Single and paired edits to a minibinder against a metal-dependent transcriptional regulator

The target is a metal-dependent transcriptional regulator from Thomasclavelia saccharogumia, a member of a class of proteins that control genes in response to metal ions; the sequence used here may be one domain of it. The binder is a 77-residue minibinder. All structures and outcomes below are computed: predictions about the interface, not measured affinities, decide which mutant is called better.

Target sequence: MSLVTEKKYLRTIYQLSLQKKKIRQIDLALSLGYARSSISIMVKHLIKEDLIVIEDSFIFLTVKGMKIAKESLQVHQKVYGWLMNQGFLAFEASEYATKIADNFDEKFIKMLIEKNNTILSY

Starting binder sequence: MTPEEELDELERQLAELRAEMRRQGANSRIRRHYLQAVQIASNARFLGPGTSPGLMADLREEIAELRRALEEARRAR

The two are predicted to dock like this:
């Protein structure tokens, strides 16, 4: 399972926690638009990696999982801020930041943003 | 006390309660309230505790529930 996929799941769990106290696997499936079987497989993986725990059918991030989720959200915020500086509307910047964070690793994103900030004099 | 100072204090209390959980052991109820409190504290910090009075209230309640769960478990020993 790729680190990008792990980060997407952990970021999504954290984002869901901002909206509701209790998160079940169905909530994750609905948010991601994935089949329940795919969610079950990844949840088992995240438990094995000590990134989440299940208590009373509720998903909670571990300290390790929460650190990774928050770092992923920080990358999302940096991309969002960069896009806002490029002139995108807030809803556009949010949508694009999510797509970028979902599909590219943090090293690539940070390098792209740093080089474009340095060169963006046009 | 500013909302940020209050959140700092509540996180300190959570750290003390975590240490207590390690010393006496934790049942499912204790673990659930702790994990919930940690998530709420993180959310309050992320959104800003001054603009999230509902999260701060929820955090206080989860800490209170955690304390009750720890005391109940200690008495049952």
């Amino acid at each position: 399972m790729s680190l990008v996929t792990e980060k997407k799941y952990l970021r999504t769990i954290y984002q869901l926690s901002l909206q509701k106290k209790k998160i079940r696997q169905i909530d994750l499936a609905l948010s991601l638009g994935y089949a329940r079987s795919s969610i079950s497989i990844m949840v088992k993986h995240l438990i094995k990696e000590d990134l989440i725990v299940i208590e009373d059918s509720f998903i909670f991030l571990t300290v390790k999982g929460m650190k990774i989720a928050k770092e992923s959200l920080q990358v999302h915020q940096k991309v969002y801020g960069w896009l806002m500086n490029q002139g995108f509307l807030a809803f556009e910047a949010s949508e694009y930041a999510t797509k970028i964070a979902d599909n590219f690793d943090e090293k690539f994103i940070k390098m792209l943003i740093e080089k474009n900030n340095t060169i963006l004099s046009y | 006390m500013t909302p940020e100072e209050e959140l700092d204090e509540l996180e300190r209390q959570l750290a003390e309660l975590r240490a207590e959980m390690r010393r006496q052991g934790a049942n499912s109820r204790i673990r659930r309230h702790y994990l919930q409190a940690v998530q709420i504290a993180s959310n309050a910090r992320f959104l800003g505790p001054g603009t999230s009075p509902g999260l701060m209230a929820d955090l206080r309640e989860e800490i209170a529930e955690l304390r009750r769960a720890l005391e109940e478990a200690r008495r049952a020993r």

The site on the target combines three kinds of surface. Helical residues Y14, S17, L18, M66, K70 and L73 offer a mostly greasy patch with a few polar groups. Strand residues V53, E55, F58, I59 and F60, with D56 in the adjoining loop, place two acids beside exposed aromatics. The loop residues K20, K21 and K22 add a cluster of positive charge.

The starting binder meets this site mainly through its second helix. At one end, binder S28 hydrogen-bonds to target E55, while binder R31 and R32 form salt bridges with E55 and D56; R32 also lies near the like charge of K22. In the middle, L35 packs on V53 and F60, Q36 reaches K21 and F60, and Q39 contacts S17. At the other end, S42, N43, F46 and L47 face Y14, S17, L18, M66 and L73. From the third helix, D58 forms a salt bridge with K21.

The first edit is S42D, on the second helix. In the starting design, S42 hydrogen-bonds to target Y14 through both its backbone and its side chain, and it packs on M66. With aspartate here, computed binding goes up, and the mutant becomes the best design so far. D42 keeps a side-chain hydrogen bond to Y14 and contact with M66, and adds packing and a salt bridge with K70. The likely reason is that a negative side chain suits the nearby lysine.

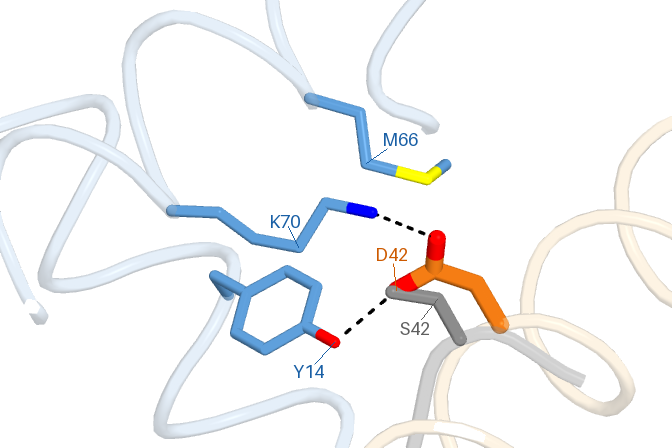
Close-up of S42D, with the old side chain in gray, the new one in orange and target residues Y14, M66 and K70 in blue. These views use one predicted model apiece and draw its polar contacts as dashes; the text goes by what most predictions agree on, which may be fewer bonds.

The next mutant, N43L/D58S, is built on that design. Binder N43 makes side-chain hydrogen bonds to S17, one of them to its backbone, and packs on L18; D58 holds its salt bridge with K21. The pair is expected to reduce affinity severely, so S42D is kept alone. The model offers no reliable placement for either new side chain. Both edits remove polar or charged partners, but the pair cannot show which matters more.

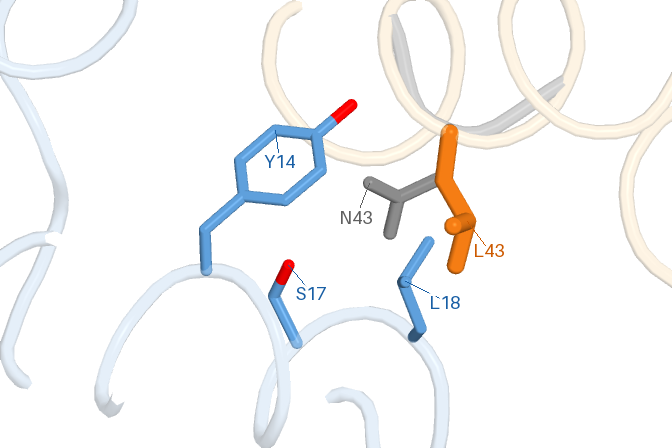
Close-up of N43L, laid onto the earlier design's pose, with target residues Y14, S17 and L18.

F46Y/L47I alters two neighbors near the end of the second helix. F46 packs on target Y14, L18 and L73, and L47 packs on L18. Computed binding is essentially unchanged, and the best design so far stays as it was. Y46 still packs on Y14 and L18, touches K70 in place of L73, and hydrogen-bonds to Q77; I47 keeps its contact with L18. An aromatic ring and a similar greasy side chain probably preserve most of what the originals provided, although the separate effects remain unknown.

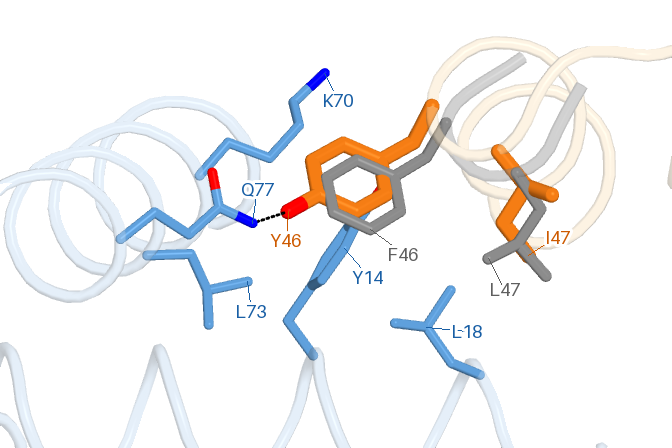
Close-up of F46Y/L47I, with target residues Y14, L18, K70, L73 and Q77.

N43D returns to the asparagine that hydrogen-bonds to S17 and packs on L18. This edit replaces its neutral amide with an acid of nearly the same size. The mutant is expected to be a far weaker binder and is not carried forward. No trustworthy contacts can be read for D43. The close match in size suggests that the neutral amide itself matters beside S17.

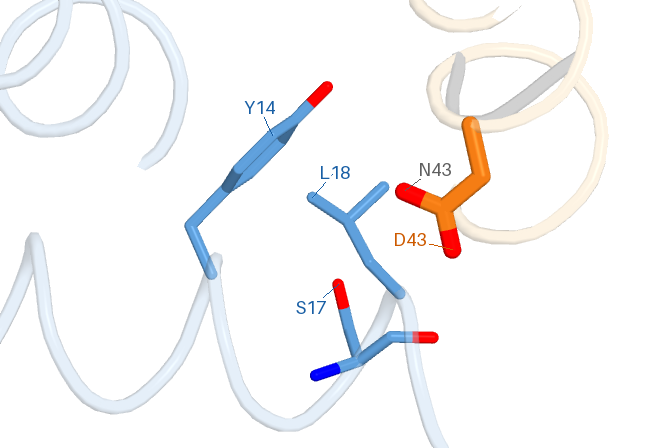
Close-up of N43D, laid onto the earlier design's pose, with target residues Y14, S17 and L18.

F46V trims the phenylalanine that packs on Y14, L18 and L73 down to a small branched side chain. Computed binding goes down sharply, and F46 remains. V46 touches only L18. Farther along the helix, S28 loses a hydrogen bond to D56, R31 its packing on E55, and R32 its packing on F58. The smaller side chain probably fills too little of the greasy patch.

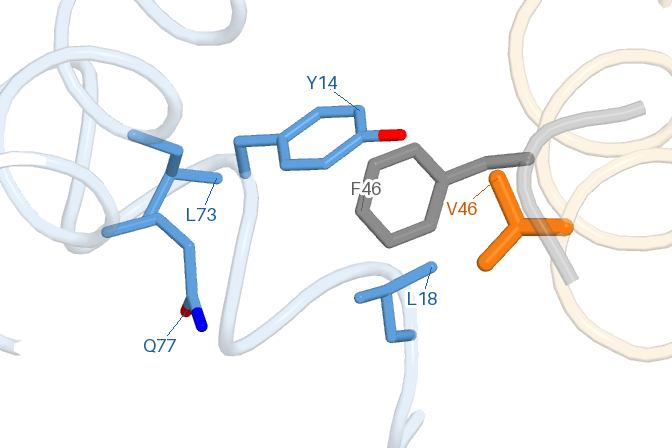
Close-up of F46V, with target residues Y14, L18, L73 and Q77.

N43Q keeps the amide at position 43 but lengthens the side chain that carries it. N43's contacts are again the hydrogen bonds to S17 and the packing on L18. This mutant is expected to be a weaker binder, so asparagine stays. Q43 reproduces all of those contacts, while nearby Q39 loses its packing on S17. The contacts at position 43 therefore do not explain the drop; the added length may disturb the neighboring fit.

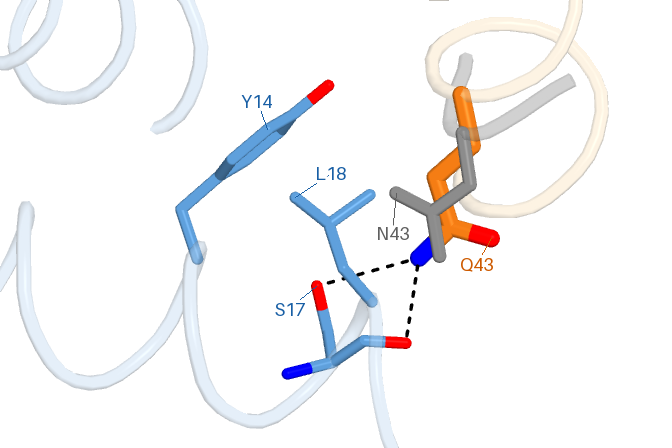
Close-up of N43Q, with target residues Y14, S17 and L18.

In Q39V/D58K, the first edit replaces a polar side chain that packs on S17, and the second reverses the charge of the residue paired with K21. Affinity is predicted to fall steeply, and neither edit is kept. The modelled interface is too uncertain to assign new contacts. Placing a lysine where an acid had faced K21 should be unfavorable, but the share due to Q39V cannot be separated.

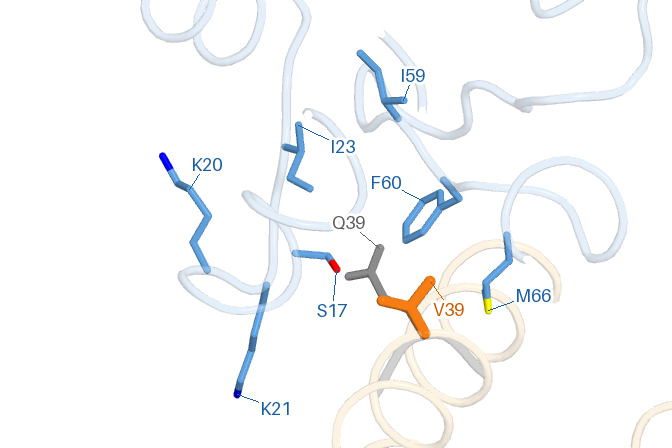
Close-up of Q39V, laid onto the earlier design's pose, with target residues S17, K20, K21, I23, I59, F60 and M66.

R31H/R32W changes both arginines that face the target's acids. R31 packs on and forms a salt bridge with E55; R32 does the same with D56 and also packs on F58. The double mutant is expected to be a far weaker binder, and both arginines are retained. Neither replacement settles into a dependable pose. Weakening the positive charge opposite two acids is a plausible cause, though the edits are not tested separately.

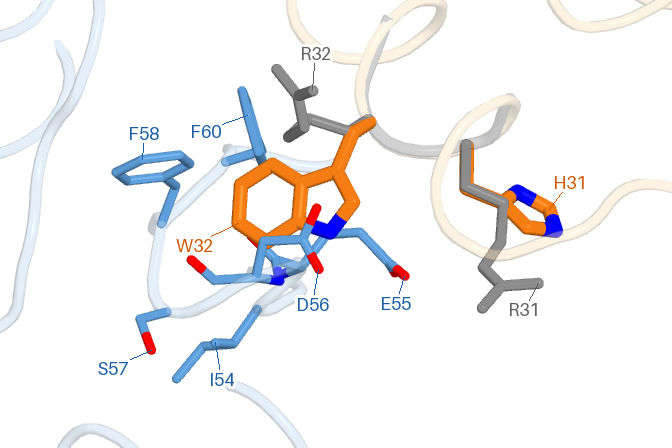
Close-up of R32W/R31H, laid onto the earlier design's pose, with target residues I54, E55, D56, S57, F58 and F60.

N43L now appears without a second edit, replacing the residue that hydrogen-bonds to S17 and packs on L18. Computed binding again drops greatly, and N43 stays. This result shows that the leucine edit is enough to cause a large predicted loss, whatever D58S adds. The new side chain has no clear modelled contacts, but leucine cannot replace the amide's hydrogen bonds to S17.

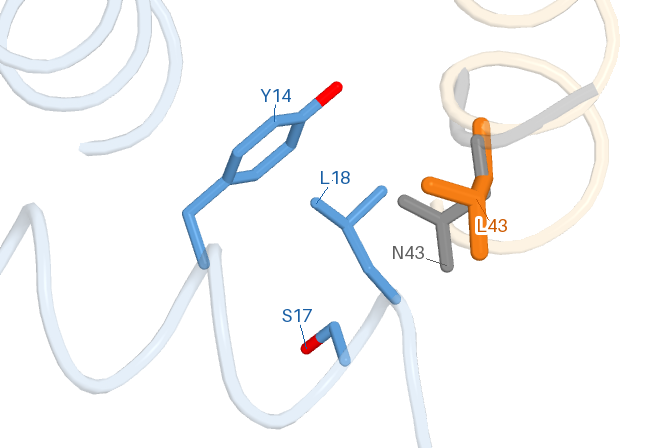
Close-up of N43L, with target residues Y14, S17 and L18.

Q39R puts a long, positively charged side chain where Q39 packs on target S17. The edit is expected to reduce affinity greatly, and the glutamine is kept. R39 does gain a hydrogen bond to the backbone of S17 and packs on S17 and K21, but N43 loses a hydrogen bond to S17. The new charge next to K21 is a likely liability that the extra contacts do not offset.

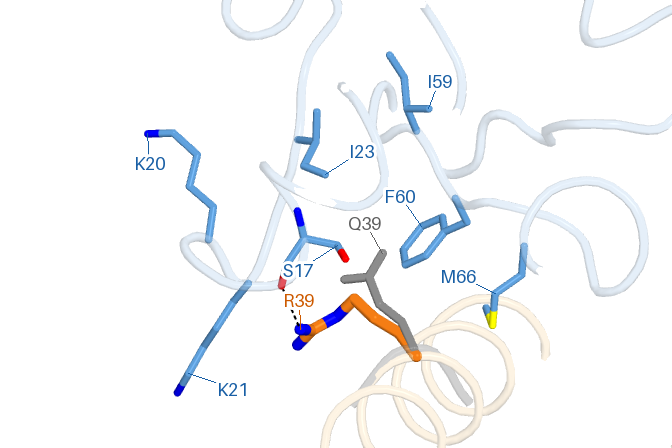
Close-up of Q39R, with target residues S17, K20, K21, I23, I59, F60 and M66.

Q36R makes a similar change one turn earlier. Q36 hydrogen-bonds to the backbone of target K21 and packs on K21 and F60. Computed binding goes down, and the edit is dropped. R36 makes only faint contact with K21, K22 and F60. Repulsion between arginine and the two lysines probably contributes.

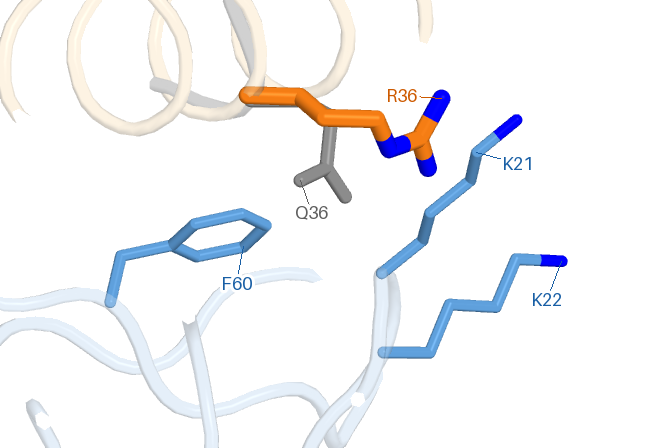
Close-up of Q36R, with target residues K21, K22 and F60.

Q36F/L55R tries an aromatic at that same position and adds an arginine at the start of the third helix. Q36 has the contacts just described, while L55 has no steady contact with the target. The mutant is expected to be a stronger binder and becomes the best design so far, carrying S42D, Q36F and L55R. F36 packs on K21, K22, F58 and F60; R55 hydrogen-bonds to the backbone of L18; and binder E62 gains a salt bridge with K21. A ring suits the target's aromatics, but the gain belongs to the pair, since neither edit is tested alone.

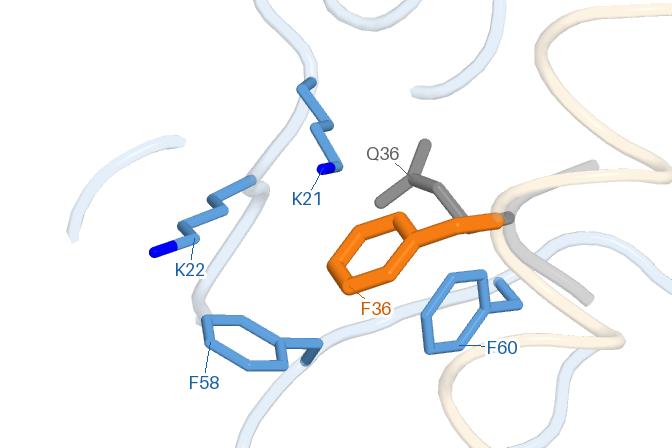
Close-up of Q36F, with target residues K21, K22, F58 and F60.

D42E, made on this new design, lengthens the acid at position 42 while keeping its charge. D42 hydrogen-bonds to Y14, packs on M66 and K70, and forms a salt bridge with K70. Computed binding falls heavily, so aspartate remains. E42 keeps the salt bridge and the contact with M66 but loses the hydrogen bond to Y14 and the packing on K70. The shorter acid seems to fit better, which suggests that charge alone is not enough.

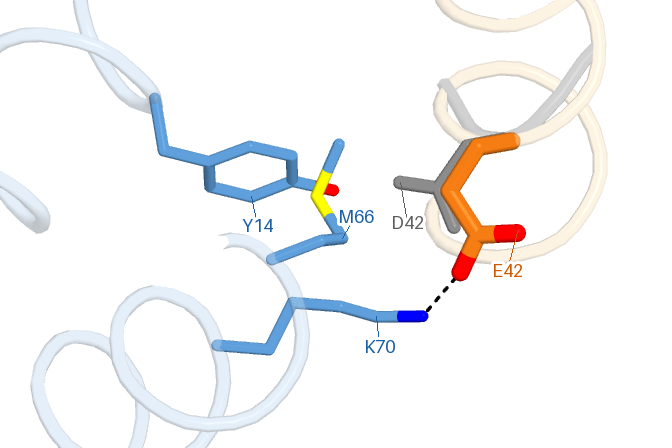
Close-up of D42E, with target residues Y14, M66 and K70.

L35E places an acid where binder L35 packs on V53 and F60. The mutant is expected to be a much weaker binder, and leucine is kept. The prediction does not fix E35 in a readable position. A charged side chain is probably a poor match for these two greasy residues.

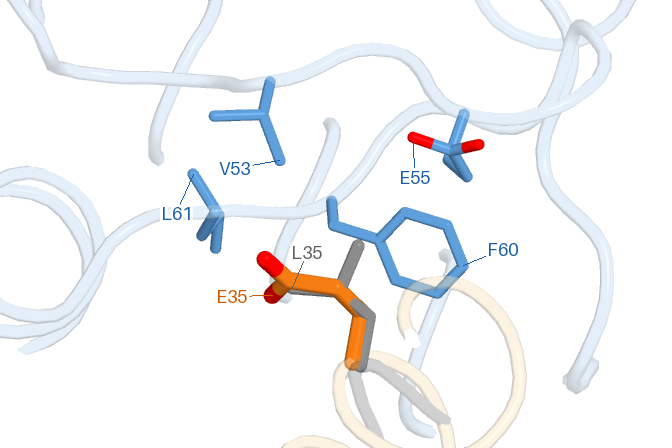
Close-up of L35E, laid onto the earlier design's pose, with target residues V53, E55, F60 and L61.

R32D reverses the charge of the arginine that packs on D56 and F58 and forms a salt bridge with D56. The edit is expected to reduce affinity by a large margin and is not carried forward. D32 now sits near E55 and D56, so attraction is replaced by likely repulsion between acids.

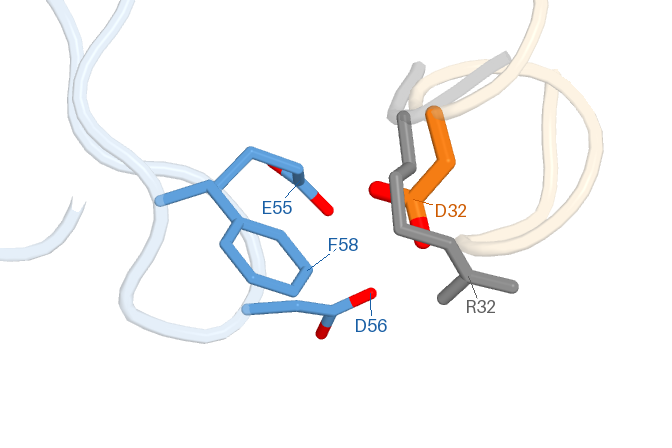
Close-up of R32D, with target residues E55, D56 and F58.

D42S restores the starting residue at position 42 within the current design. At stake are D42's hydrogen bond to Y14, its packing on M66 and K70, and its salt bridge with K70. Computed binding drops far below that of the best design so far, and D42 stays. S42 makes a hydrogen bond to K70 but no salt bridge, and F46 loses its packing on K70. The missing negative charge is the simplest explanation.

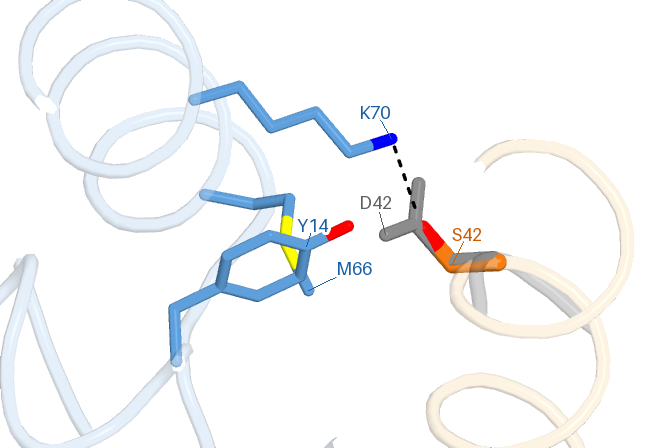
Close-up of D42S, with target residues Y14, M66 and K70.

R31E/D42E joins a charge reversal opposite target E55 to the longer acid already tried near K70. R31 packs on and pairs with E55, while D42 contacts Y14, M66 and K70. A far weaker binder is predicted, and both original residues remain. Neither glutamate has a well-defined modelled contact. D42E is already costly alone, so the added effect of R31E is unresolved, though an acid facing E55 should be unfavorable.

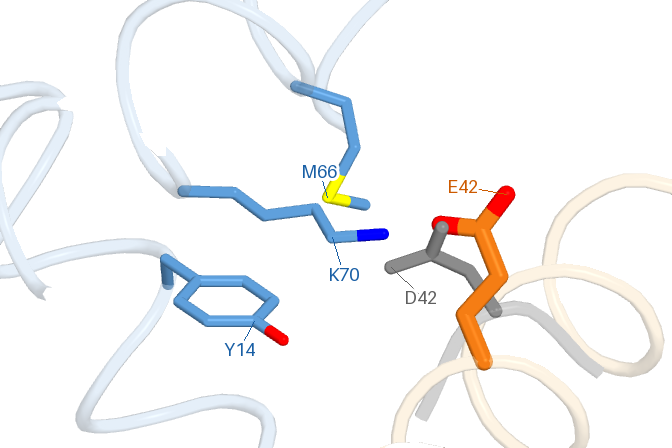
Close-up of D42E, with target residues Y14, M66 and K70.

F36Q/N43L restores glutamine at position 36 and brings leucine back to position 43. F36 packs on K21, K22, F58 and F60; N43 hydrogen-bonds to S17 and packs on L18. The pair is expected to reduce affinity drastically, and neither edit is kept. Q36 recovers its hydrogen bond to the backbone of K21 and its packing on K21 and F60, while L43 packs on Y14, S17 and L18. R55 loses its hydrogen bond to L18, and R32 again lies near K22. The lost polar contacts with S17 fit the earlier leucine result, but the cost of F36Q is not isolated.

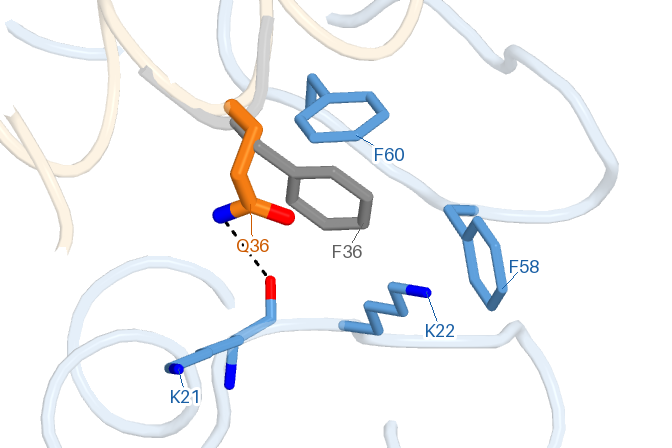
Close-up of F36Q, with target residues K21, K22, F58 and F60.

F46L/G50E pairs a smaller greasy side chain with an acid in the binder's loop. F46 packs on Y14, L18, K70 and L73; G50 makes no steady contact with the target. Computed binding goes down, and the best design so far is unchanged. L46 still packs on Y14 and L18 but loses K70 and L73, while E50 finds no steady partner. Losing the ring may explain much of the drop, although G50E could also contribute.

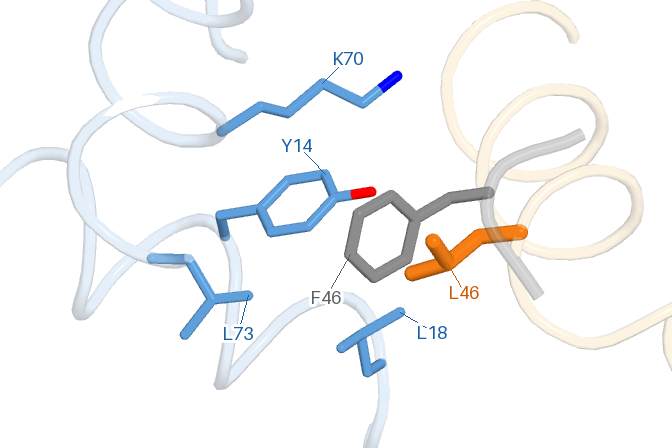
Close-up of F46L, with target residues Y14, L18, K70 and L73.

The best design overall therefore carries S42D, Q36F and L55R, and it is predicted to be a far stronger binder than the starting design.

Final binder sequence: MTPEEELDELERQLAELRAEMRRQGANSRIRRHYLFAVQIADNARFLGPGTSPGRMADLREEIAELRRALEEARRAR

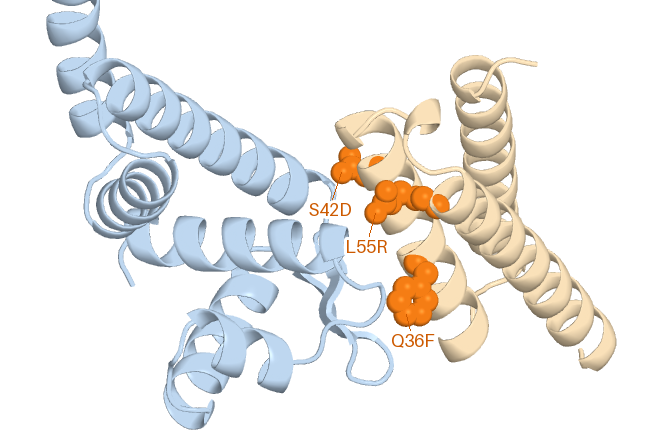
The whole final complex, with the target in pale blue, the binder in pale orange and the side chains that differ from the start shown as orange spheres.

Taken together, the predictions favor a binder whose second helix matches each part of this target in turn. Opposite E55 and D56, they favor positive side chains at binder positions 31 and 32; reversing the charge at 32 is costly, while the evidence at 31 comes only from paired edits. Position 35 needs a greasy side chain against V53 and F60, not an acid. Position 36 appears to suit an aromatic that can cover F58, F60 and the lysine side chains, though its gain arrived together with L55R; arginine there is disfavored. Position 39 favors neutral, polar glutamine over arginine, with valine tested only in a pair.

Near the helix's far end, position 42 calls for a short acid that reaches both Y14 and K70: serine lacks the charge, and glutamate is predicted to fit poorly. Position 43 favors asparagine beside S17 and L18, since leucine, aspartate and even glutamine all weaken computed binding. Position 46 wants a large aromatic against Y14 and L18; valine is clearly too small, leucine also looks inferior within its pair, and tyrosine appears tolerable. On the third helix, R55 and E62 offer useful contacts with L18 and K21, but their separate value is untested. Above all, the predictions advise against adding positive charge near K21 and K22, negative charge near E55 and D56, or side chains that break the close polar fit around S17.